A nanobody against a tetratricopeptide repeat protein

A tryptophan, with its broad ring and single hydrogen-bond donor, stands out on the helical surface we are looking at. It belongs to our target, a tetratricopeptide repeat protein from Phocaeicola plebeius.

The target sequence is: MDKVFACFSDAAKSGVLEAQYELVVCYRCGEGTEQDIRTAMYWYEKAADQGYLQAYQNMGIVYQNGLGDVPIDYDKAFICFKKAAEEESPDAYFCVGNCYLNGLGVDKNVKEAAAWFKKAAEKGEPDSMFHLAWMYQEGIGVEKNDELSEDYLYKAVKAGWEPAIKIMEEKD

The binder is a nanobody, and it starts as: QVQLVESGGGLVQAEGSLRLSCLVSGDISGIGMGGWYRQAPGKQREFVARISWKGYAYYADSVRGRFTISKDNSKKTLYLQMGSLQPEDTAVYYCRLWSRRTYWGQGTQVTVSS

Computed backbone of the complex, before any changes:
């Protein structure tokens, strides 16, 4: 048993938020303890109960994809993403939009999807920009608009790869 | 210049499977959003599947549960795994790439016989 893990475990049980999040990493990745996704979910929830709503983003991903012996549950995933969106997280906004686009845990609604993607895109989230580019290109959930589509495509590439492109250019 | 080359098409019996590949070559940063479209004789080109920059997949209702889109950024390759194929899936399949610009492949024929 890792002594660092034992300290995190004791502090987490005493309500220390940062320790609760470190325990999630330990259990999710099997660091200092055996991997245990259900126990990681427990500590995500404890952190969320203390107002750390970003934990809901990560719980939503687990429920949407399934991990370990935690099965796929689209209803719980949607609830989690909605709670994470209360912190105005661009990643959470994208995930809510994706749920509406594909009917995951909520009735399919392309207009709602576009609205959520716009909120995420305003905060620089690249997948929402790619989705809006596609949606404006096809007239899905929005009125077809090729100019807006091309603008979102440009923004998506810039937001997604700008730092990596700069690093590669500097090596030349 | 960016070039998209599809492969893996052909003739297959109903209920059969095929895996389409789309190799991306040329000067691009990577696969942004990728997609597959198809065009049956006498019909408009239609959406089949799309995969997001982060890897989330989306499907037309007609193929959901039977087709799987994926990508491998290290190989710059987009895939479409097609299962439970029916004669109605017969079409030319095109890959599409959203990166700095939108790119189309030349298409690969898929023919599903009864």
């Amino acid at each position: 048993m890792d002594k660092v893990f034992a300290c995190f475990s004791d502090a987490a049980k005493s309500g220390v938020l940062e320790a609760q999040y470190e325990l999630v990493v330990c259990y999710r990745c099997g660091e200092g303890t055996e991997q245990d996704i259900r126990t990681a979910m427990y500590w995500y929830e404890k952190a969320a109960d203390q107002g750390y709503l970003q934990a809901y983003q990560n719980m939503g991903i687990v429920y949407q994809n399934g991990l370990g012996d935690v099965p796929i549950d689209y209803d719980k995933a949607f609830i989690c993403f909605k709670k994470a969106a209360e912190e105005e997280s661009p990643d959470a906004y994208f995930c809510v939009g994706n749920c509406y686009l594909n009917g995951l845990g909520v009735d399919k609604n392309v207009k709602e999807a576009a609205a959520w993607f716009k909120k995420a895109a305003e905060k620089g989230e690249p997948d929402s920009m790619f989705h809006l580019a596609w949606m404006y290109q096809e007239g899905i959930g929005v009125e077809k608009n090729d100019e807006l589509s091309e603008d979102y495509l440009y923004k998506a590439v810039k937001a997604g790869w700008e730092p990596a492109i700069k690093i590669m250019e500097e090596k030349d | 210049q960016v070039q998209l080359v599809e492969s893996g098409g052909g003739l297959v019996q109903a209920e059969g499977s095929l895996r389409l590949s789309c190799l991306v070559s040329g000067d691009i940063s990577g696969i942004g959003m990728g997609g597959w479209y198809r065009q049956a004789p006498g019909k408009q080109r239609e959406f089949v599947a799309r995969i997001s920059w982060k890897g989330y997949a989306y499907y037309a209702d007609s193929v959901r549960g039977r087709f799987t889109i994926s990508k491998d950024n290290s190989k710059k390759t987009l895939y479409l795994q097609m299962g439970s194929l029916q004669p109605e899936d017969t079409a030319v399949y095109y890959c599409r790439l959203w990166s700095r610009r939108t790119y189309w492949g030349q298409g690969t024929q898929v023919t599903v016989s009864s």

Every structure and outcome here is a model's prediction, a plausible guess that nobody has measured. Residues are numbered straight along each chain, without an antibody numbering scheme. Each candidate makes one or two substitutions in the incumbent, the best binder so far, and is compared with it.

1. We begin with R96T, which trades a long, positive side chain in the binder's CDR3 for a short, neutral one. The starting design has no reliable placement on the target, so we cannot say what the arginine touches. Given R96T, predicted binding drops. The candidate has no reliable placement either, which leaves no contacts to explain the loss. We keep the arginine.

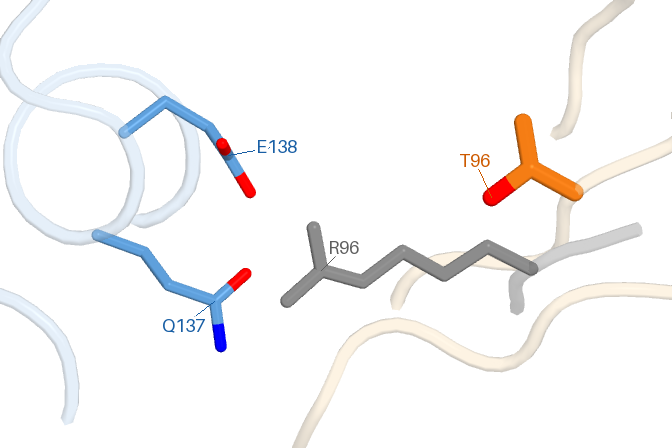
R96T near the target's Q137 and E138, with the old side chain in gray, the new one in orange and target residues in blue. Each close-up shows one of several predicted models, with close polar atoms joined by dashes; only those that persist from model to model count as bonds in the text.

2. Also in CDR3, R100K keeps the positive charge but replaces the flat guanidinium group with an amine. Again the old residue has no trustworthy contacts. With K100 included, the binder is expected to underperform the incumbent. Its position remains uncertain and the cause is unclear, so the starting design stays.

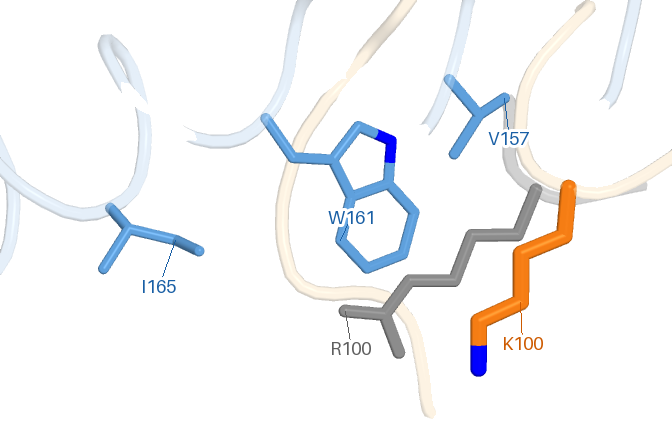
R100K, shown with the target's V157, W161 and I165.

3. Now we move to CDR2, where Y58T replaces a large aromatic residue, whose partners are unknown, with a small polar one. In the model, Y58T renders the binder stickier toward the target. The complex now takes a credible shape, with T58 hydrogen bonding to the target's N102 and resting against it. Threonine probably suits this spot because it offers a hydroxyl close to the backbone, reaching the asparagine with little bulk. This candidate becomes the incumbent.

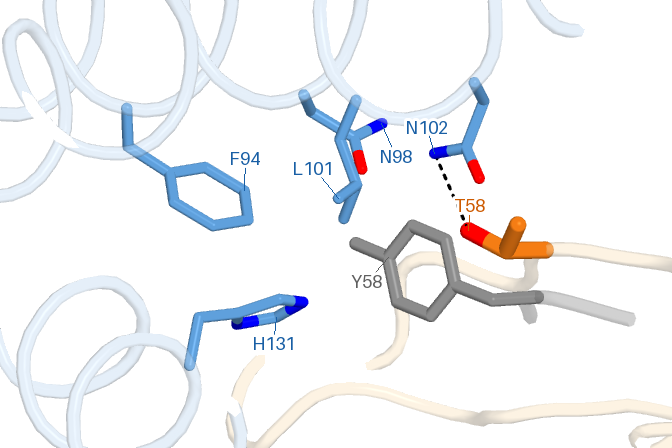
Y58T among the target's F94, N98, L101, N102 and H131.

4. Here two substitutions come together, I31V in CDR1 and S52A in CDR2. The binder's I31 only grazes the target's W161, while S52 sits against the target's D127 and hydrogen bonds to it. If the binder takes on both, its predicted engagement is severely impaired. The model can no longer place it with confidence. Alanine lacks the hydroxyl that serine offers the aspartate, which makes S52A a natural suspect, but we cannot separate its effect from that of I31V. Neither is kept.

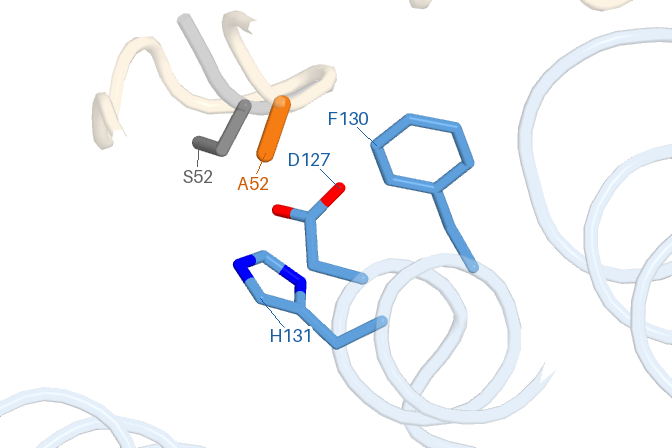
S52A beside the target's D127, F130 and H131.

5. Back in CDR3, S99Y puts a ring where serine makes faint contact with the target's F130, L153 and V157. What S99Y produces is essentially unaltered predicted binding. The tyrosine does lie against the target's V157 and W161, a reasonable hydrophobic setting for it. The contacts do not tell us why this brings no gain, and they remind us that a new contact need not mean a better design. The incumbent keeps its serine.

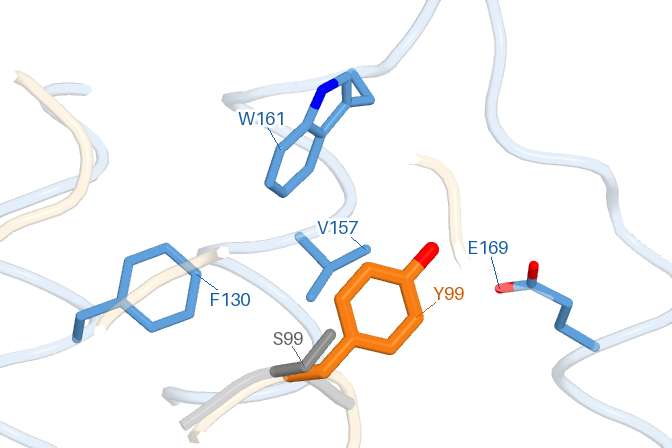
S99Y with the target's F130, V157, W161 and E169.

6. In CDR1, G32E adds a negatively charged side chain to a glycine that just brushes the target's F130. Modelled binding falls with this substitution, and the binder loses its well-defined position. A carboxylate may be a poor neighbor for the phenylalanine ring, which cannot make up for the water a charge gives up at an interface. G32 stays.

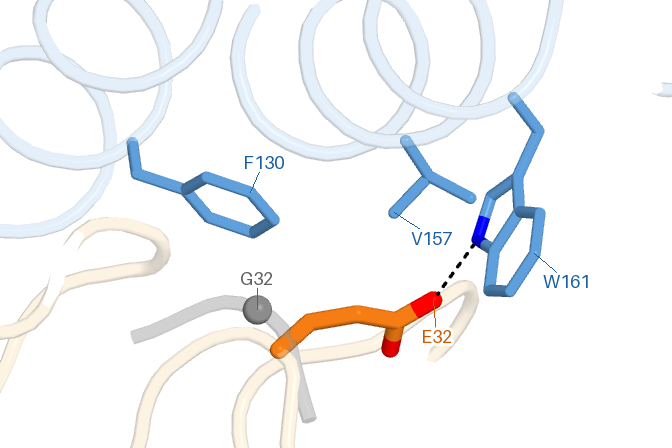
G32E near the target's F130, V157 and W161.

7. This candidate installs two aromatics, S52Y in CDR2 and R100W in CDR3. The serine is the one hydrogen bonded to the target's D127, and the arginine lies against the target's V157. As long as this pair is included, the binder is predicted to fall far short of the incumbent. No dependable complex emerges. Both candidates that replace S52 fare very badly, which would fit a need for a small hydrogen-bond donor there, but each carries a second substitution that could be responsible. We discard the pair.

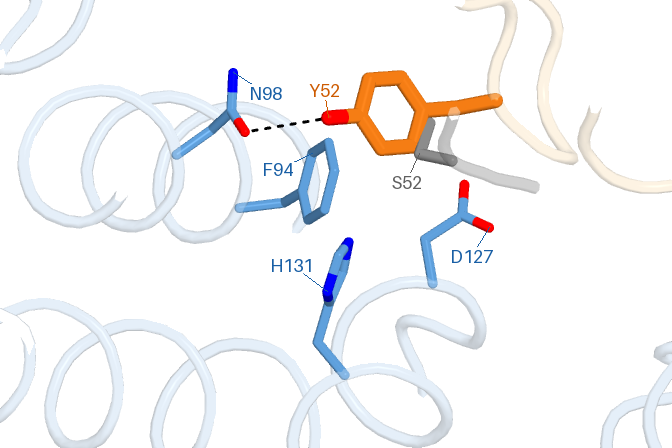
S52Y among the target's F94, N98, D127 and H131.

8. Consider K54Y, in CDR2. The lysine forms salt bridges with two target acids, D91 on a helix and E125 in a loop. It also presses against the target's D127 and makes a backbone hydrogen bond to it. K54Y leaves the modelled binder much less sticky toward the target, with no settled way of docking. The likely reason is charge: lysine complements this cluster of three acids, and neutral tyrosine can form neither salt bridge. K54 remains.

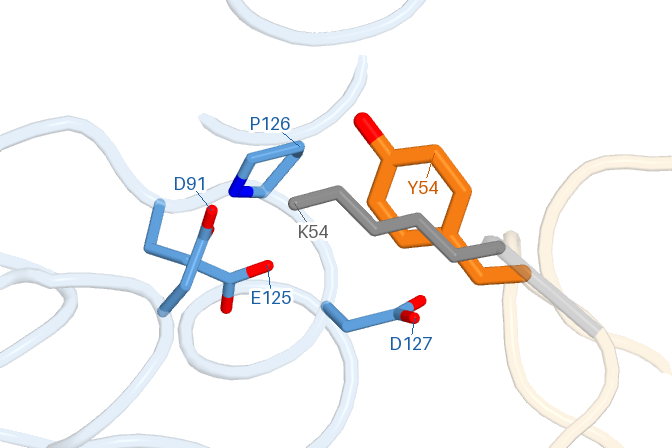
K54Y facing the target's D91, E125, P126 and D127.

9. Next door, W53Y exchanges one aromatic for a smaller one. The binder's tryptophan spreads across the target's P126, F130, G160 and W161, and makes a backbone hydrogen bond to D127. If the binder adopts W53Y, the prediction is that its engagement suffers. Its placement becomes doubtful too. A single ring with a polar tip probably covers this largely nonpolar patch less well than the double ring does, so we retain W53.

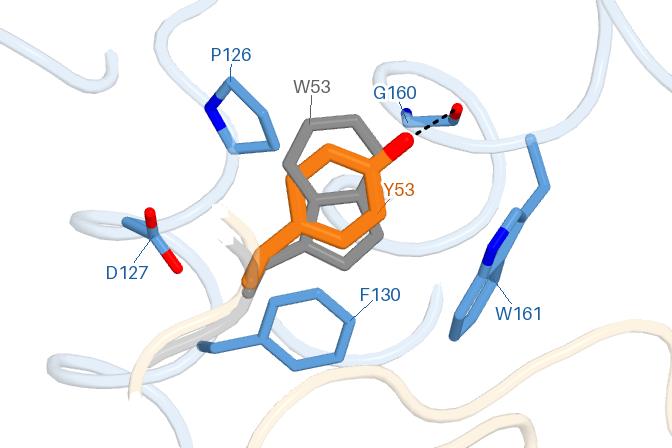
W53Y with the target's P126, D127, F130, G160 and W161.

10. We return to CDR2 position 58 with T58R. The threonine touches the target's N102 and shares a hydrogen bond with it. What T58R produces is far weaker predicted binding, and the model finds no convincing arrangement for the two proteins. Arginine has hydrogen-bond donors to spare, so their availability is unlikely to be the problem. Since tyrosine also does worse than threonine here, the simplest inference is that the spot favors a short side chain. T58 stays.

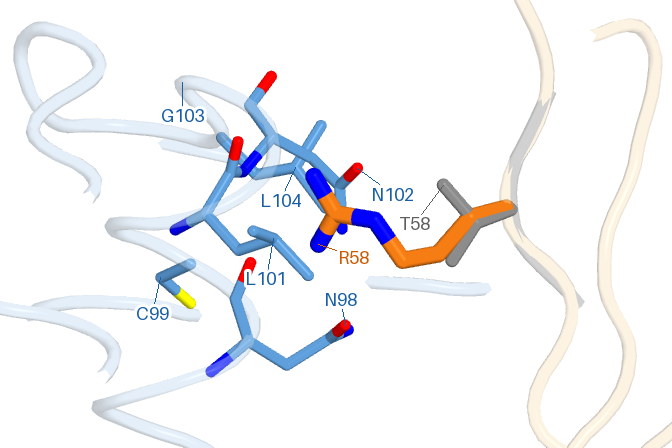
T58R laid onto the incumbent's pose, with the target's N98, C99, L101, N102, G103 and L104.

11. In CDR1, G30Y places an aromatic residue where glycine has only a glancing contact with the target's W161. Given G30Y, computed binding goes down. We might imagine the two rings stacking, but there is no reliable complex to support that. Perhaps the loop needs glycine's flexibility, or lacks room for a ring; the contacts cannot decide. The incumbent is unchanged.

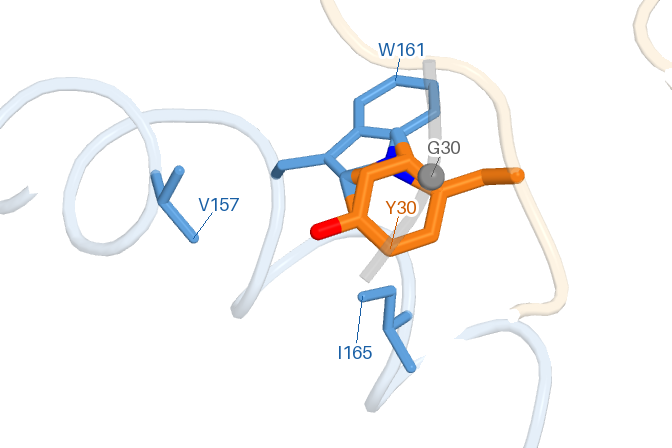
G30Y near the target's V157, W161 and I165.

12. Now take Y56R, in CDR2, where the tyrosine rests on the target's helical F94. With R56 included, the binder is expected to trail the incumbent by a wide margin. It no longer docks with any certainty. The substitution gives up a contact between two aromatic residues and brings a flexible, charged group to a hydrophobic one, and either could account for the loss. We keep Y56.

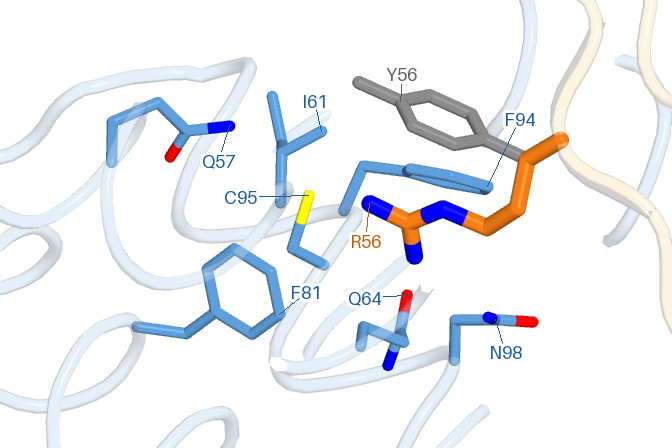
Y56R laid onto the incumbent's pose, with the target's Q57, I61, Q64, F81, F94, C95 and N98.

13. At the start of CDR2, R50I replaces an arginine that lies against the target's W134, the tryptophan we opened with. In the prediction, R50I renders the binder much stickier toward the target. Isoleucine keeps the contact with W134, and the surroundings shift. The binder's framework residue Y37 gains hydrogen bonds to the target's W134 and E138, and also nestles against E138. Three packing contacts fade: binder S29 with target W161, binder M33 with target H131, and binder S52 with target D127. A compact hydrophobic residue plausibly covers the ring without burying a charge, and lets Y37 reach its partners. This is the new incumbent.

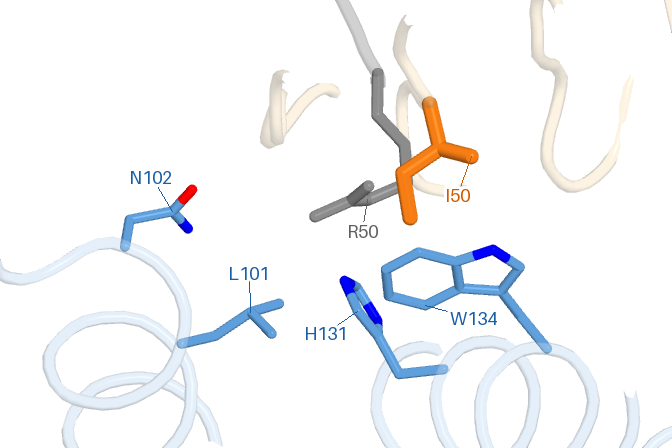
R50I with the target's L101, N102, H131 and W134.

14. This candidate changes CDR3 twice, with S99P and T102V. The binder's S99 lightly touches the target's L153, V157 and W161, and its T102 skims the target's Q137 and L153. If the binder takes on these two, its engagement will likely be badly impaired, according to the model. P99 retains only a faint contact with L153, and V102 has no consistent partner. Position 99 tolerates tyrosine, so proline's constraint on the backbone may be the trouble; so may the loss of threonine's hydroxyl near Q137. We cannot apportion the blame, and neither substitution goes forward.

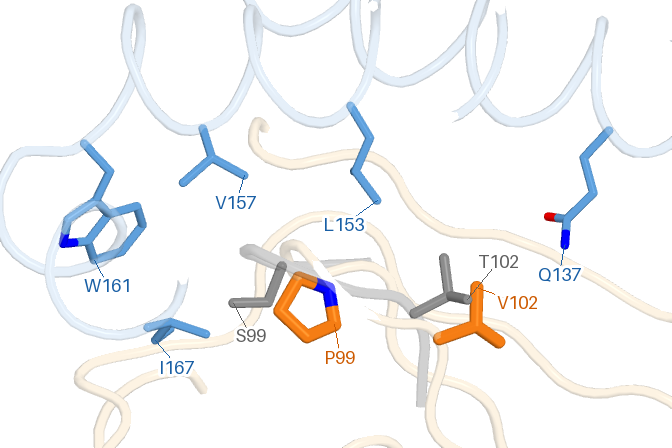
S99P and T102V with the target's Q137, L153, V157, W161 and I167.

15. Here G32Y in CDR1 is paired with R100D in CDR3. The glycine is in marginal contact with the target's F130 and W161, and the arginine with the target's L153, V157 and I165. What the pair produces is tighter predicted binding. Yet the new residues themselves touch little: Y32 grazes F130, and D100 grazes L153 and V157. The larger change is nearby, where the binder's I31 settles onto the target's P126, F130 and G160, while the binder's W53 stops packing against F130 and G160. The gain may come from this rearrangement, though we cannot credit either substitution alone. Set beside G32E, it suggests that position 32 can accept bulk and that glutamate's charge was the difficulty. Both substitutions are kept.

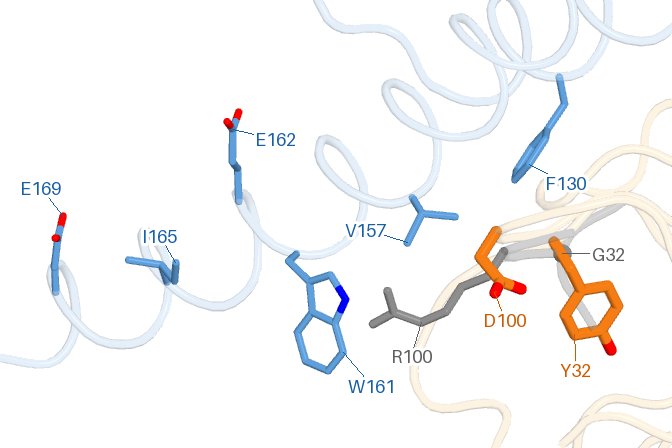
R100D and G32Y with the target's F130, V157, W161, E162, I165 and E169.

That candidate is the best overall. It carries Y58T, R50I, G32Y and R100D, is predicted to bind far better than the starting design, and has a confidently modelled interface.

Its sequence is: QVQLVESGGGLVQAEGSLRLSCLVSGDISGIYMGGWYRQAPGKQREFVAIISWKGYATYADSVRGRFTISKDNSKKTLYLQMGSLQPEDTAVYYCRLWSDRTYWGQGTQVTVSS

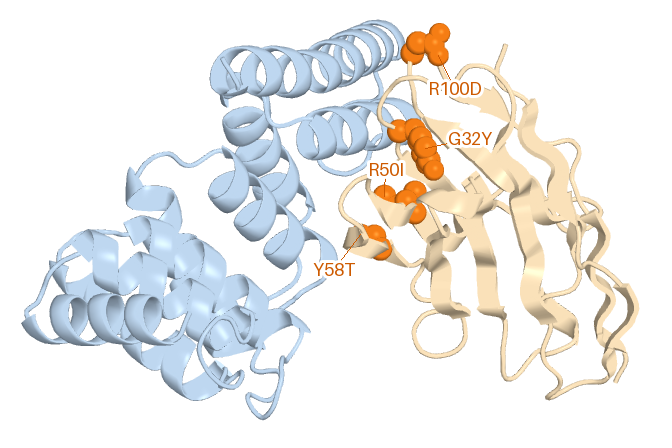
The whole final complex, with the target in pale blue, the binder in pale orange and the side chains that differ from the start as orange spheres.

So what does this target want? The predictions favor hydrophobic cover for its W134, supplied by the binder's M33, F47, I50 and W98, with isoleucine strongly preferred to arginine at 50. They place polar partners beside that cover: the binder's Y37 hydrogen bonds to the target's W134 and E138, its R96 pairs with E138, and its R96, W98 and T102 all hydrogen bond to Q137. The target's F130 takes nonpolar contact from the binder's I31, M33 and W98.

Along CDR2, the predictions favor a positive charge at 54 for the target's D91 and E125, an aromatic at 56 for its F94, and a short hydroxyl side chain at 58 for its N102. Serine at 52 suits the target's D127, though it is never changed alone. Tryptophan beats tyrosine at 53, in a comparison made before its packing shifts.

They argue against bulk at binder position 58, arginine at 56, glutamate at 32, tyrosine at 30, and replacing K54. Adding rings toward the target's W161 brings no dependable reward. The modelled gains come from fitting a side chain's size and polarity to its surroundings, and sometimes from the contacts its neighbors then make.